# Nanobody designs against bacterial endoribonuclease YbeY

Target sequence: MSLFINVSGYKLVENKNITLILDSYLPNNLSTNKVSFDIVFVSKAKIQEMNKKYLNKDSATDVLSFALDQDFQTSSNLDQTINLGDVFICREMAKAKEHEINFLIVHGFLHLIGLDHSSLRQSQKWDKIEKKILTDLVIN

Starting nanobody, numbered sequentially like the target rather than by an antibody scheme: EVQLVESGGGLVQAGGSLRLFCAASGFTLFFGASAWLRQAPGKRREWVALISAVMRIRYADSVKDRFTISRDNAKNTVSLQMNSLKPEDTAIYFCARRRGIRSTLWGQGTQVTVSS

Here is the predicted structure of the unmutated complex.
Amino acid sequence: MSLFINVSGYKLVENKNITLILDSYLPNNLSTNKVSFDIVFVSKAKIQEMNKKYLNKDSATDVLSFALDQDFQTSSNLDQTINLGDVFICREMAKAKEHEINFLIVHGFLHLIGLDHSSLRQSQKWDKIEKKILTDLVIN
Amino acid sequence: EVQLVESGGGLVQAGGSLRLFCAASGFTLFFGASAWLRQAPGKRREWVALISAVMRIRYADSVKDRFTISRDNAKNTVSLQMNSLKPEDTAIYFCARRRGIRSTLWGQGTQVTVSS
């Protein structure tokens, strides 16, 4: 198991299985590295500011993600930890949207590993993988 | 045309400091992740500092507390302040910038040589 998830801004009640399950969905080219990403809990005001500044959307949202490029790091080779990037979560907005925190973690993770849901075909692939991961989290 | 150009390398005594600059033209650094990497003679390339689009920063353990990455959005540059330099910091230093999901733009590199 090579995945590590760093959490800040709130003490997450850990589902001990989420790291193990997400580790099994890492792309194959990362399977021999230590891999990490950060979950950062932020206020509604902060995530709205970020959404406006970086995505040009003047609204609050429950999750934003900002990937670090895997090519920097896989081209670097080998013993170094691969940093996927950051998932920012707003708990107030998650509650308002009736989204579970684990759903948002999975959603952010899929963005960090390079999946997208902007086209119909990409959305169908995204939905299949997302549903599979979320099912695994419930069963395990 | 889009490009990254590194500058600021050179020869320095151990314990000294250098500041590297990476200038972007044809696109803005603001919206993407950037990195400094290095490659020493006979070794594989390694990342030394990563900065996300939202200015979150990570350092390799070997340079933590000695190197500082920063981004100047007005000048469209990423810089690397290197303090307390050691001979093992000798390498070609590259800046890199995420262009897309699996696409990276690289600079040509700048040589840093640290003498004992």

All structures and binding changes here come from a prediction model and its scoring of the interface, not from experiments.

## Phenylalanine 31 to leucine, leucine 50 to phenylalanine

The binder's Phe31, in CDR1, grazes the target's Tyr54, while Leu50, in CDR2, packs against the target's Leu68, Phe72, Gln73 and Asn83. Predicted affinity decreases, and the starting design stays the incumbent. The model cannot place this design reliably. A rigid ring may crowd the enclosed space at position 50, though either swap could be responsible.

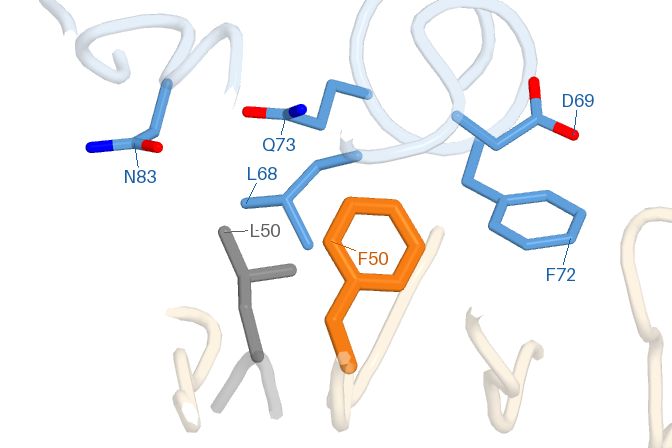
Leucine 50 to phenylalanine near the target's Leu68, Phe72 and Gln73, with the old side chain gray, the new one orange and target residues blue. Only one of the repeated predictions is pictured each time, with dashes for its possible hydrogen bonds; a bond that most other predictions lack is treated as absent in the text.

## Arginine 56 to phenylalanine, alanine 96 to phenylalanine

Arg56 in CDR2 forms salt bridges with Asp38 and Asp86 on the target's strands and rests on its Phe88. Ala96 in CDR3 packs on the target's Phe72. This design is inferior by the score, and no dependable pose emerges. Phenylalanine cannot pair with the two carboxylates, and it may be too bulky at position 96.

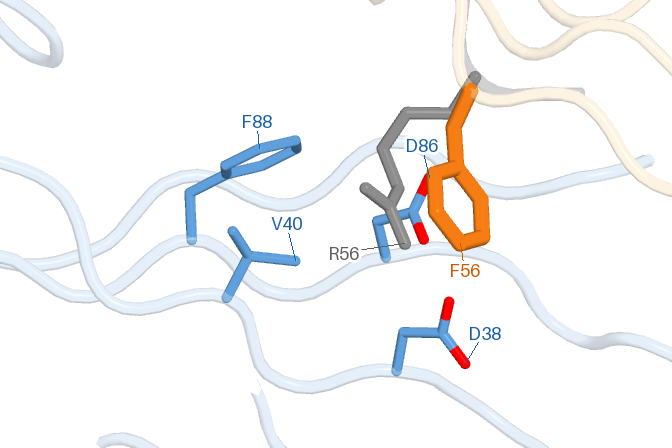
Arginine 56 to phenylalanine, laid onto the earlier pose, with the target's Asp38, Asp86 and Phe88.

## Arginine 58 to tyrosine, serine 103 to proline

Arg58 in CDR2 also bridges to the target's Asp38 and Asp86, packs on its Leu68, and hydrogen-bonds to its Asn83 and Gly85 backbone. The backbone of Ser103 in CDR3 bonds to the target's Asp71. The pair lowers predicted affinity, leaving the binding mode uncertain. Tyrosine lacks the positive charge and proline has no backbone NH, so both may cost polar contacts.

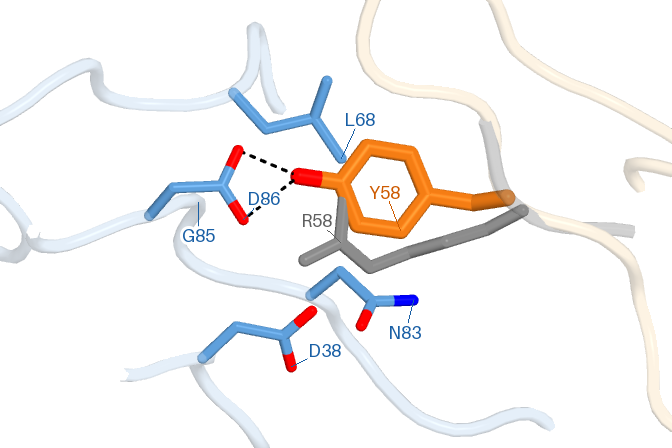
Arginine 58 to tyrosine beside the target's Asp38, Asn83 and Asp86.

## Alanine 33 to aspartate, threonine 104 to serine

Ala33 in CDR1 touches the target's Leu68. Thr104 in CDR3 hydrogen-bonds to the target's Asp69 and packs on its Phe72. Predicted affinity increases sharply, and this design becomes the incumbent.

Asp33 keeps the Leu68 contact, packs on Asp69 and hydrogen-bonds to that residue's backbone. Ser104 retains threonine's contacts and adds a bond to the target's Asp71, although Arg58 loses its bond to the target's Asn83. Short polar side chains seem to suit this target loop, whose backbone and carboxylates offer hydrogen-bond partners. The credit belongs to the two swaps jointly.

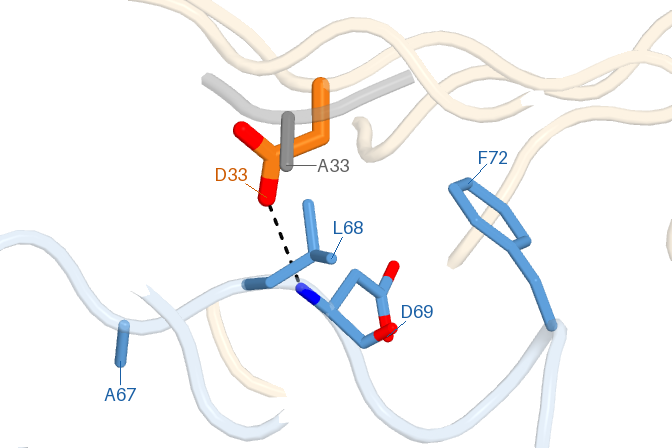
Alanine 33 to aspartate beside the target's Leu68, Asp69 and Phe72.

## Phenylalanine 30 to glutamine, alanine 53 to isoleucine

Phe30 in CDR1 lies against the target's Lys53, and Ala53 in CDR2 just reaches the target's helical Tyr54. By the score, the result is far inferior to the incumbent.

Ile53 packs on Tyr54, but Gln30 makes no lasting contact. The binder's Asp33 and Leu37 lose their packing on the target's Leu68 and Phe72, respectively, and Arg45 loses a backbone bond to its Asn77. Gains elsewhere, including a salt bridge from Arg98 to the target's Asp71, apparently do not compensate for the shifted fit.

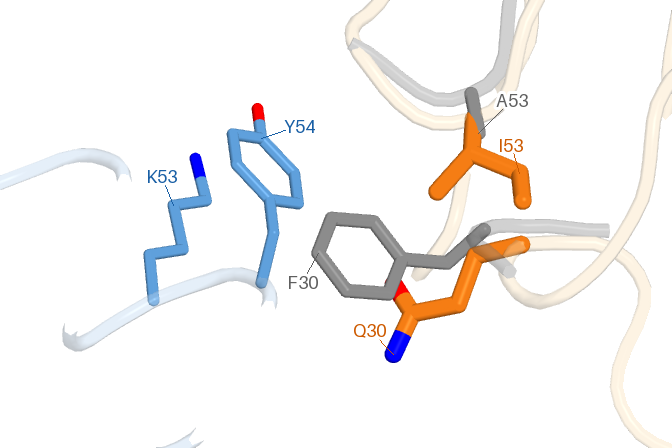
Alanine 53 to isoleucine and phenylalanine 30 to glutamine, with the target's Lys53 and Tyr54.

## Serine 34 to alanine, alanine 53 to isoleucine

The binder's Ser34 and Ala53 only brush the target, at Phe72 and Tyr54 respectively. Predicted affinity is essentially unchanged, so the incumbent stands. Both contacts remain marginal, Ile53 also skims the target's Phe66, and Ser104 loses its bond to the target's Asp71. Since Ile53 is tolerated here, Gln30 is the likelier cause of the previous drop.

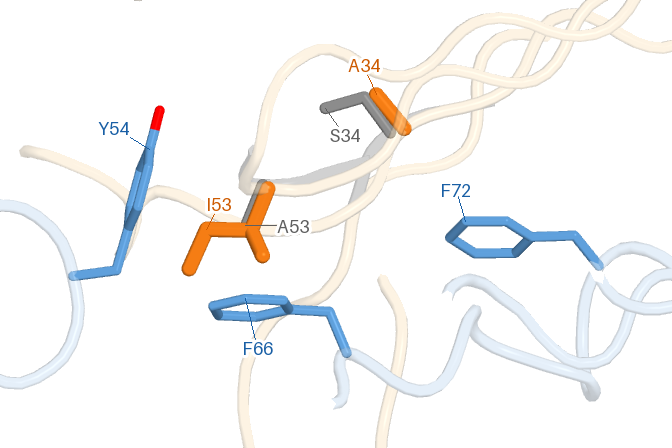
Alanine 53 to isoleucine and serine 34 to alanine, with the target's Tyr54, Phe66 and Phe72.

## Aspartate 33 to isoleucine, arginine 58 to histidine, arginine 97 to lysine

The binder's Asp33 holds the target's Asp69 backbone, Arg58 pairs with its Asp38 and Asp86, and Arg97 in CDR3 grazes its Phe72. Together the swaps decrease predicted affinity.

Ile33 has no stable contact, and Lys97 stays peripheral. His58 hydrogen-bonds to the target's Asn83 and Asp86 but forms neither salt bridge. The loss of two polar anchors probably outweighs a new bridge from Arg98 to the target's Asp71.

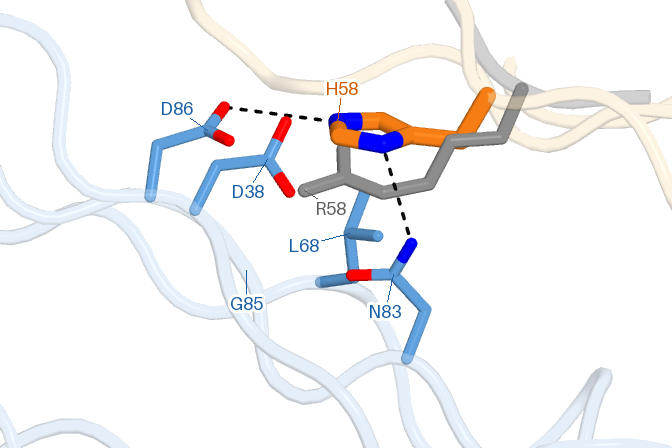
Arginine 58 to histidine among the target's Asp38, Asn83 and Asp86.

## Aspartate 33 to glutamate, arginine 58 to tyrosine

Asp33 sits on the target's Leu68 and Asp69, and Arg58 spans its Asp38 and Asp86. The design scores as inferior to the incumbent.

Glu33 preserves the backbone bond and also reaches the target's Phe72. Tyr58 hydrogen-bonds to Asp86, but both salt bridges disappear, as does Leu50's packing on Leu68. Although Phe31 now packs on the target's Lys53 and Tyr54, a neutral ring seems a poor substitute for arginine at this acidic patch.

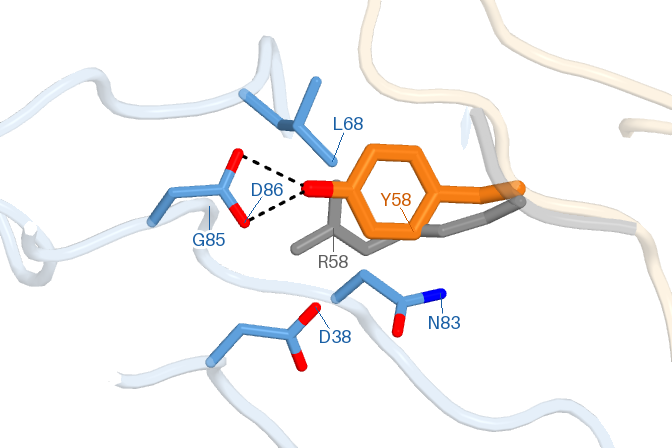
Arginine 58 to tyrosine with the target's Asp38, Leu68 and Asp86.

## Phenylalanine 30 to leucine, arginine 56 to histidine, serine 104 to arginine

Phe30 contacts the target's Lys53, Arg56 bridges to its Asp38 and Asp86, and Ser104 bonds to its Asp69 and Asp71. Predicted affinity decreases steeply, and the model settles on no clear arrangement. Histidine is shorter than arginine and mostly neutral, so it probably cannot serve both aspartates. Arg104 suits the nearby charges but may not fit.

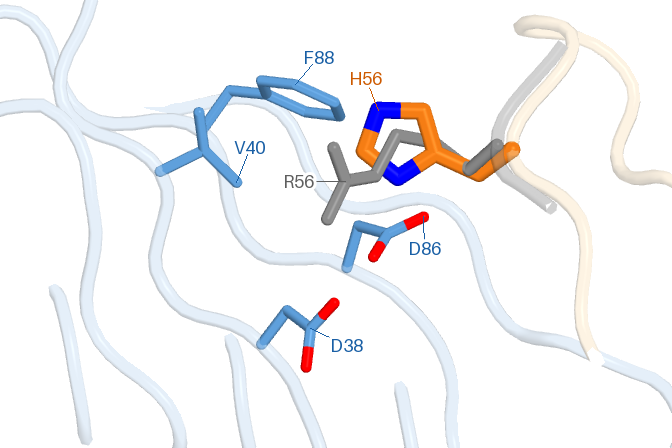
Arginine 56 to histidine near the target's Asp38, Asp86 and Phe88.

## Phenylalanine 30 to leucine, leucine 50 to valine, serine 52 to glutamine

Phe30 rests on the target's Lys53 and Leu50 on its Leu68 and Gln73, while Ser52 in CDR2 lightly touches its Leu68 and Asp86. The score puts this design far below the incumbent. With no trustworthy pose, the cause is open: valine may underfill position 50, or glutamine may crowd its neighbors.

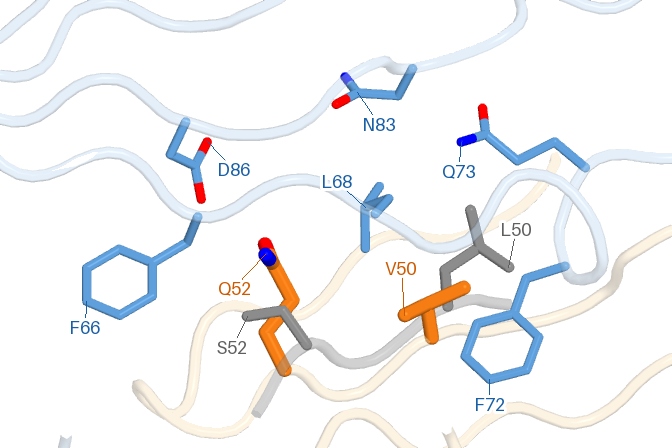
Leucine 50 to valine and serine 52 to glutamine near the target's Leu68, Gln73 and Asp86.

## Arginine 98 to lysine, arginine 99 to proline, isoleucine 101 to asparagine

Of these CDR3 residues, only Arg98 contacts the target consistently, packing on its Asp69. The design is superior by the score and takes over as the incumbent, carrying Asp33 and Ser104 forward.

Lys98 keeps the packing and adds a salt bridge to Asp69, while Ser104 loses its bond to the target's Asp71. Pro99 and Asn101 make no lasting contact. The new charge pair is a plausible reason, but proline could also stiffen CDR3, and no design separates the three swaps.

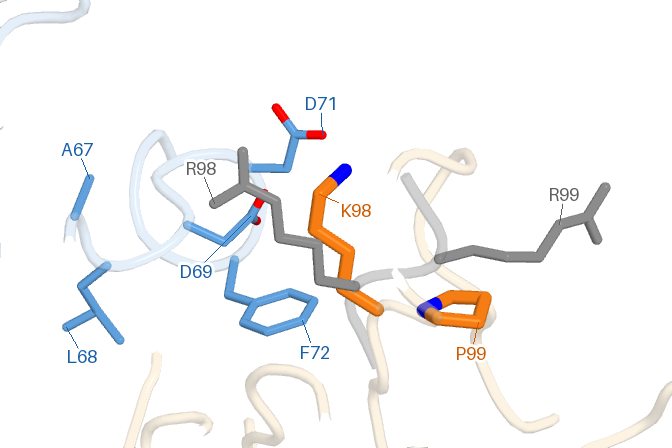
Arginine 98 to lysine and arginine 99 to proline, with the target's Asp69, Asp71 and Phe72.

## Serine 34 to phenylalanine, alanine 35 to serine, leucine 50 to phenylalanine

In CDR1, Ser34 skims the target's Phe72 and Ala35 packs on it, while Leu50 now packs only on the target's Gln73. A large decrease in predicted affinity follows, and the docking becomes uncertain. Two added rings may overfill this region, and serine brings a hydroxyl to a nonpolar contact.

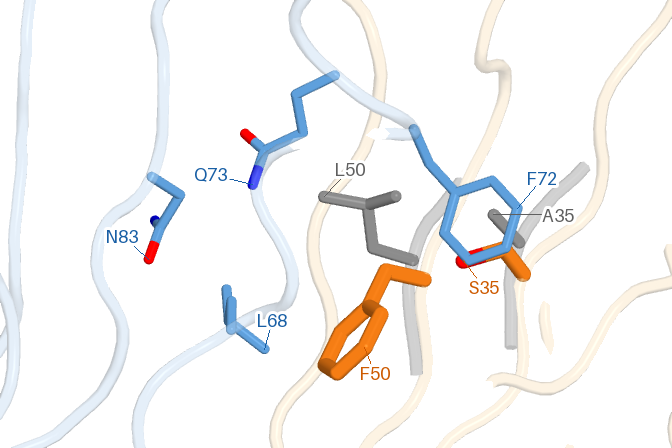
Leucine 50 to phenylalanine and alanine 35 to serine near the target's Leu68, Phe72 and Gln73.

## Valine 54 to methionine, arginine 56 to lysine

The binder's Val54, in CDR2, packs on the target's Tyr54 and Phe66, and Arg56 pairs with its Asp38 and Asp86. This design is much inferior by the score and has no reliable pose. Lysine keeps the charge but lacks the flat guanidinium group that may be needed to engage both aspartates. The longer methionine could also be responsible.

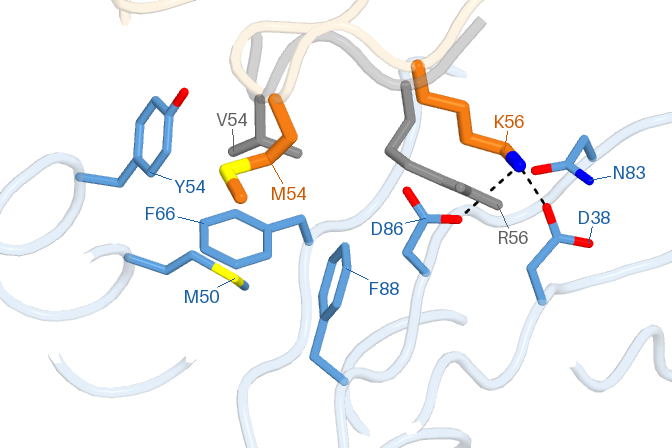
Arginine 56 to lysine and valine 54 to methionine, with the target's Asp38, Tyr54, Phe66 and Asp86.

## Valine 54 to methionine, arginine 58 to glutamine, serine 104 to valine

Val54 meets the target's Tyr54 and Phe66, Arg58 bridges to its Asp38 and Asp86, and Ser104 lies on its Phe72. Predicted affinity decreases greatly, with no convincing placement of the binder. Glutamine's lack of charge is one likely cause, though Met54 is shared with the previous design and Val104 puts a nonpolar group near an acidic loop.

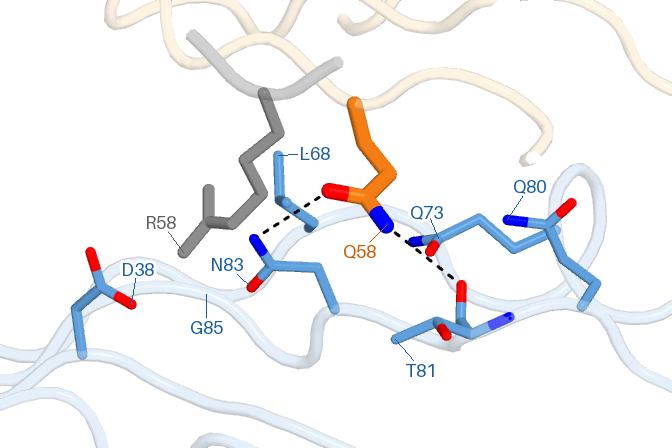
Arginine 58 to glutamine near the target's Asp38, Asn83 and Gly85.

## Phenylalanine 30 to serine, serine 104 to proline

In the incumbent, Phe30 has no persistent target contact, and Ser104 packs on the target's Phe72. The design comes out inferior by the score. Ser30 also stays clear of the target, Pro104 packs on its Asp71 and Phe72, and Lys98 gains a salt bridge to Asp71. These contacts do not explain the decrease, which may reflect altered loop shapes in the binder.

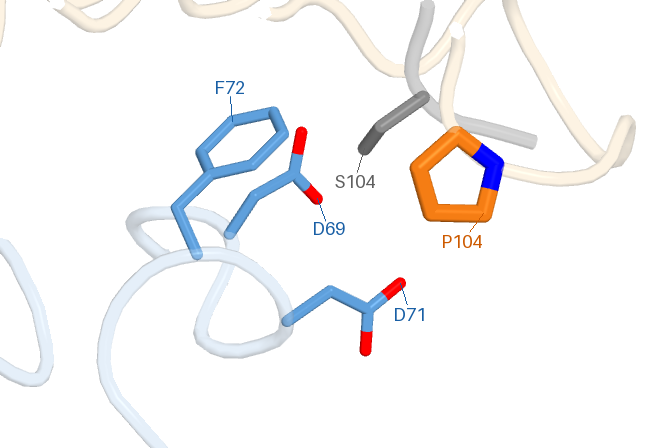
Serine 104 to proline beside the target's Asp69, Asp71 and Phe72.

## Aspartate 33 to glutamate, serine 34 to methionine, alanine 53 to proline

Asp33 bonds to the target's Asp69 backbone, while Ser34 and Ala53 graze its Phe72 and Tyr54, respectively. Predicted affinity decreases heavily, and the pose is unresolved. Glu33 keeps that bond in an earlier design, so the bulk of Met34 or the backbone constraint of Pro53 may matter more.

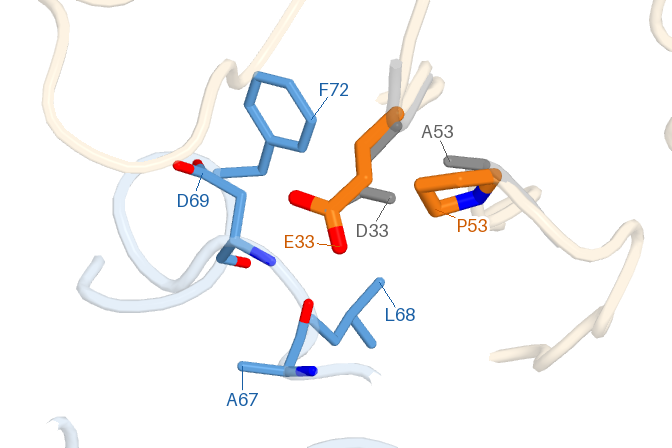
Aspartate 33 to glutamate and alanine 53 to proline, laid onto the earlier pose, with the target's Leu68, Asp69 and Phe72.

## Serine 52 to glycine, serine 104 to glycine

Ser52 lightly contacts the target's Leu68 and Asp86, and Ser104 packs on its Phe72. By the score, this design is far inferior, and the model finds no firm binding mode. Glycines remove the side chains and may leave CDR2 and CDR3 too flexible.

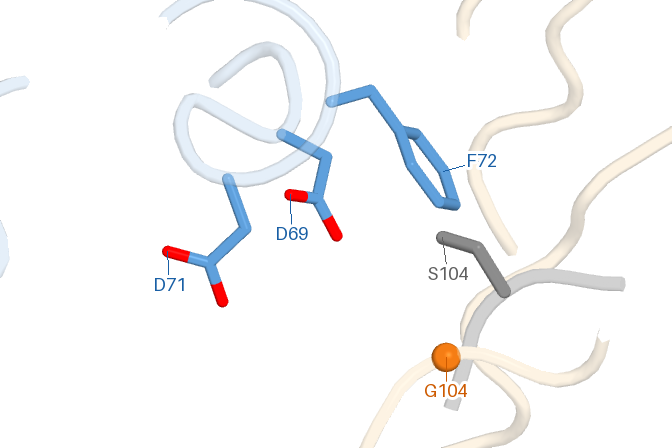
Serine 104 to glycine near the target's Asp69, Asp71 and Phe72.

## The final design and what YbeY favors

The best design carries alanine 33 to aspartate, arginine 98 to lysine, arginine 99 to proline, isoleucine 101 to asparagine and threonine 104 to serine. Its predicted affinity is far higher than the starting design's, and its modelled interface is moderately confident.

Final sequence: EVQLVESGGGLVQAGGSLRLFCAASGFTLFFGDSAWLRQAPGKRREWVALISAVMRIRYADSVKDRFTISRDNAKNTVSLQMNSLKPEDTAIYFCARKPGNRSSLWGQGTQVTVSS

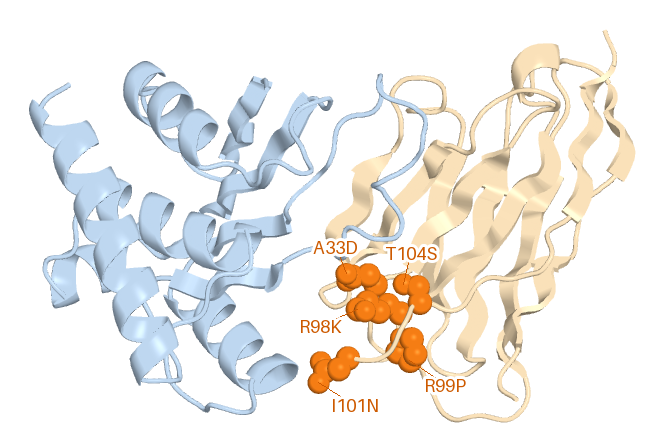
The final complex, with the target pale blue, the binder pale orange and the side chains that differ from the start as orange spheres.

The predictions favor arginines at binder positions 56 and 58, facing the target's Asp38 and Asp86. Every design replacing either is inferior, even with lysine at 56, though each also carries other swaps. Along the target's loop from Leu68 to Phe72, they favor Asp33 for a backbone hydrogen bond, Lys98 for a salt bridge and a small serine at 104.

The target's Phe72 is covered by the binder's small Ala35, Ala96 and Ser104 and by framework Trp106. Leu50 and framework Trp47 meet the target's Gln73, with Trp47 also holding its Gln80 and Thr81, and Arg44 bonds to its Ser76. Compact, nonpolar Val54 suits the target's Tyr54 and Phe66.

The predictions argue against removing either arginine, adding bulk around Phe72, resizing Leu50 or Val54, or putting glycines at 52 and 104. They also favor keeping Phe30, even though it has no lasting contact in the final model.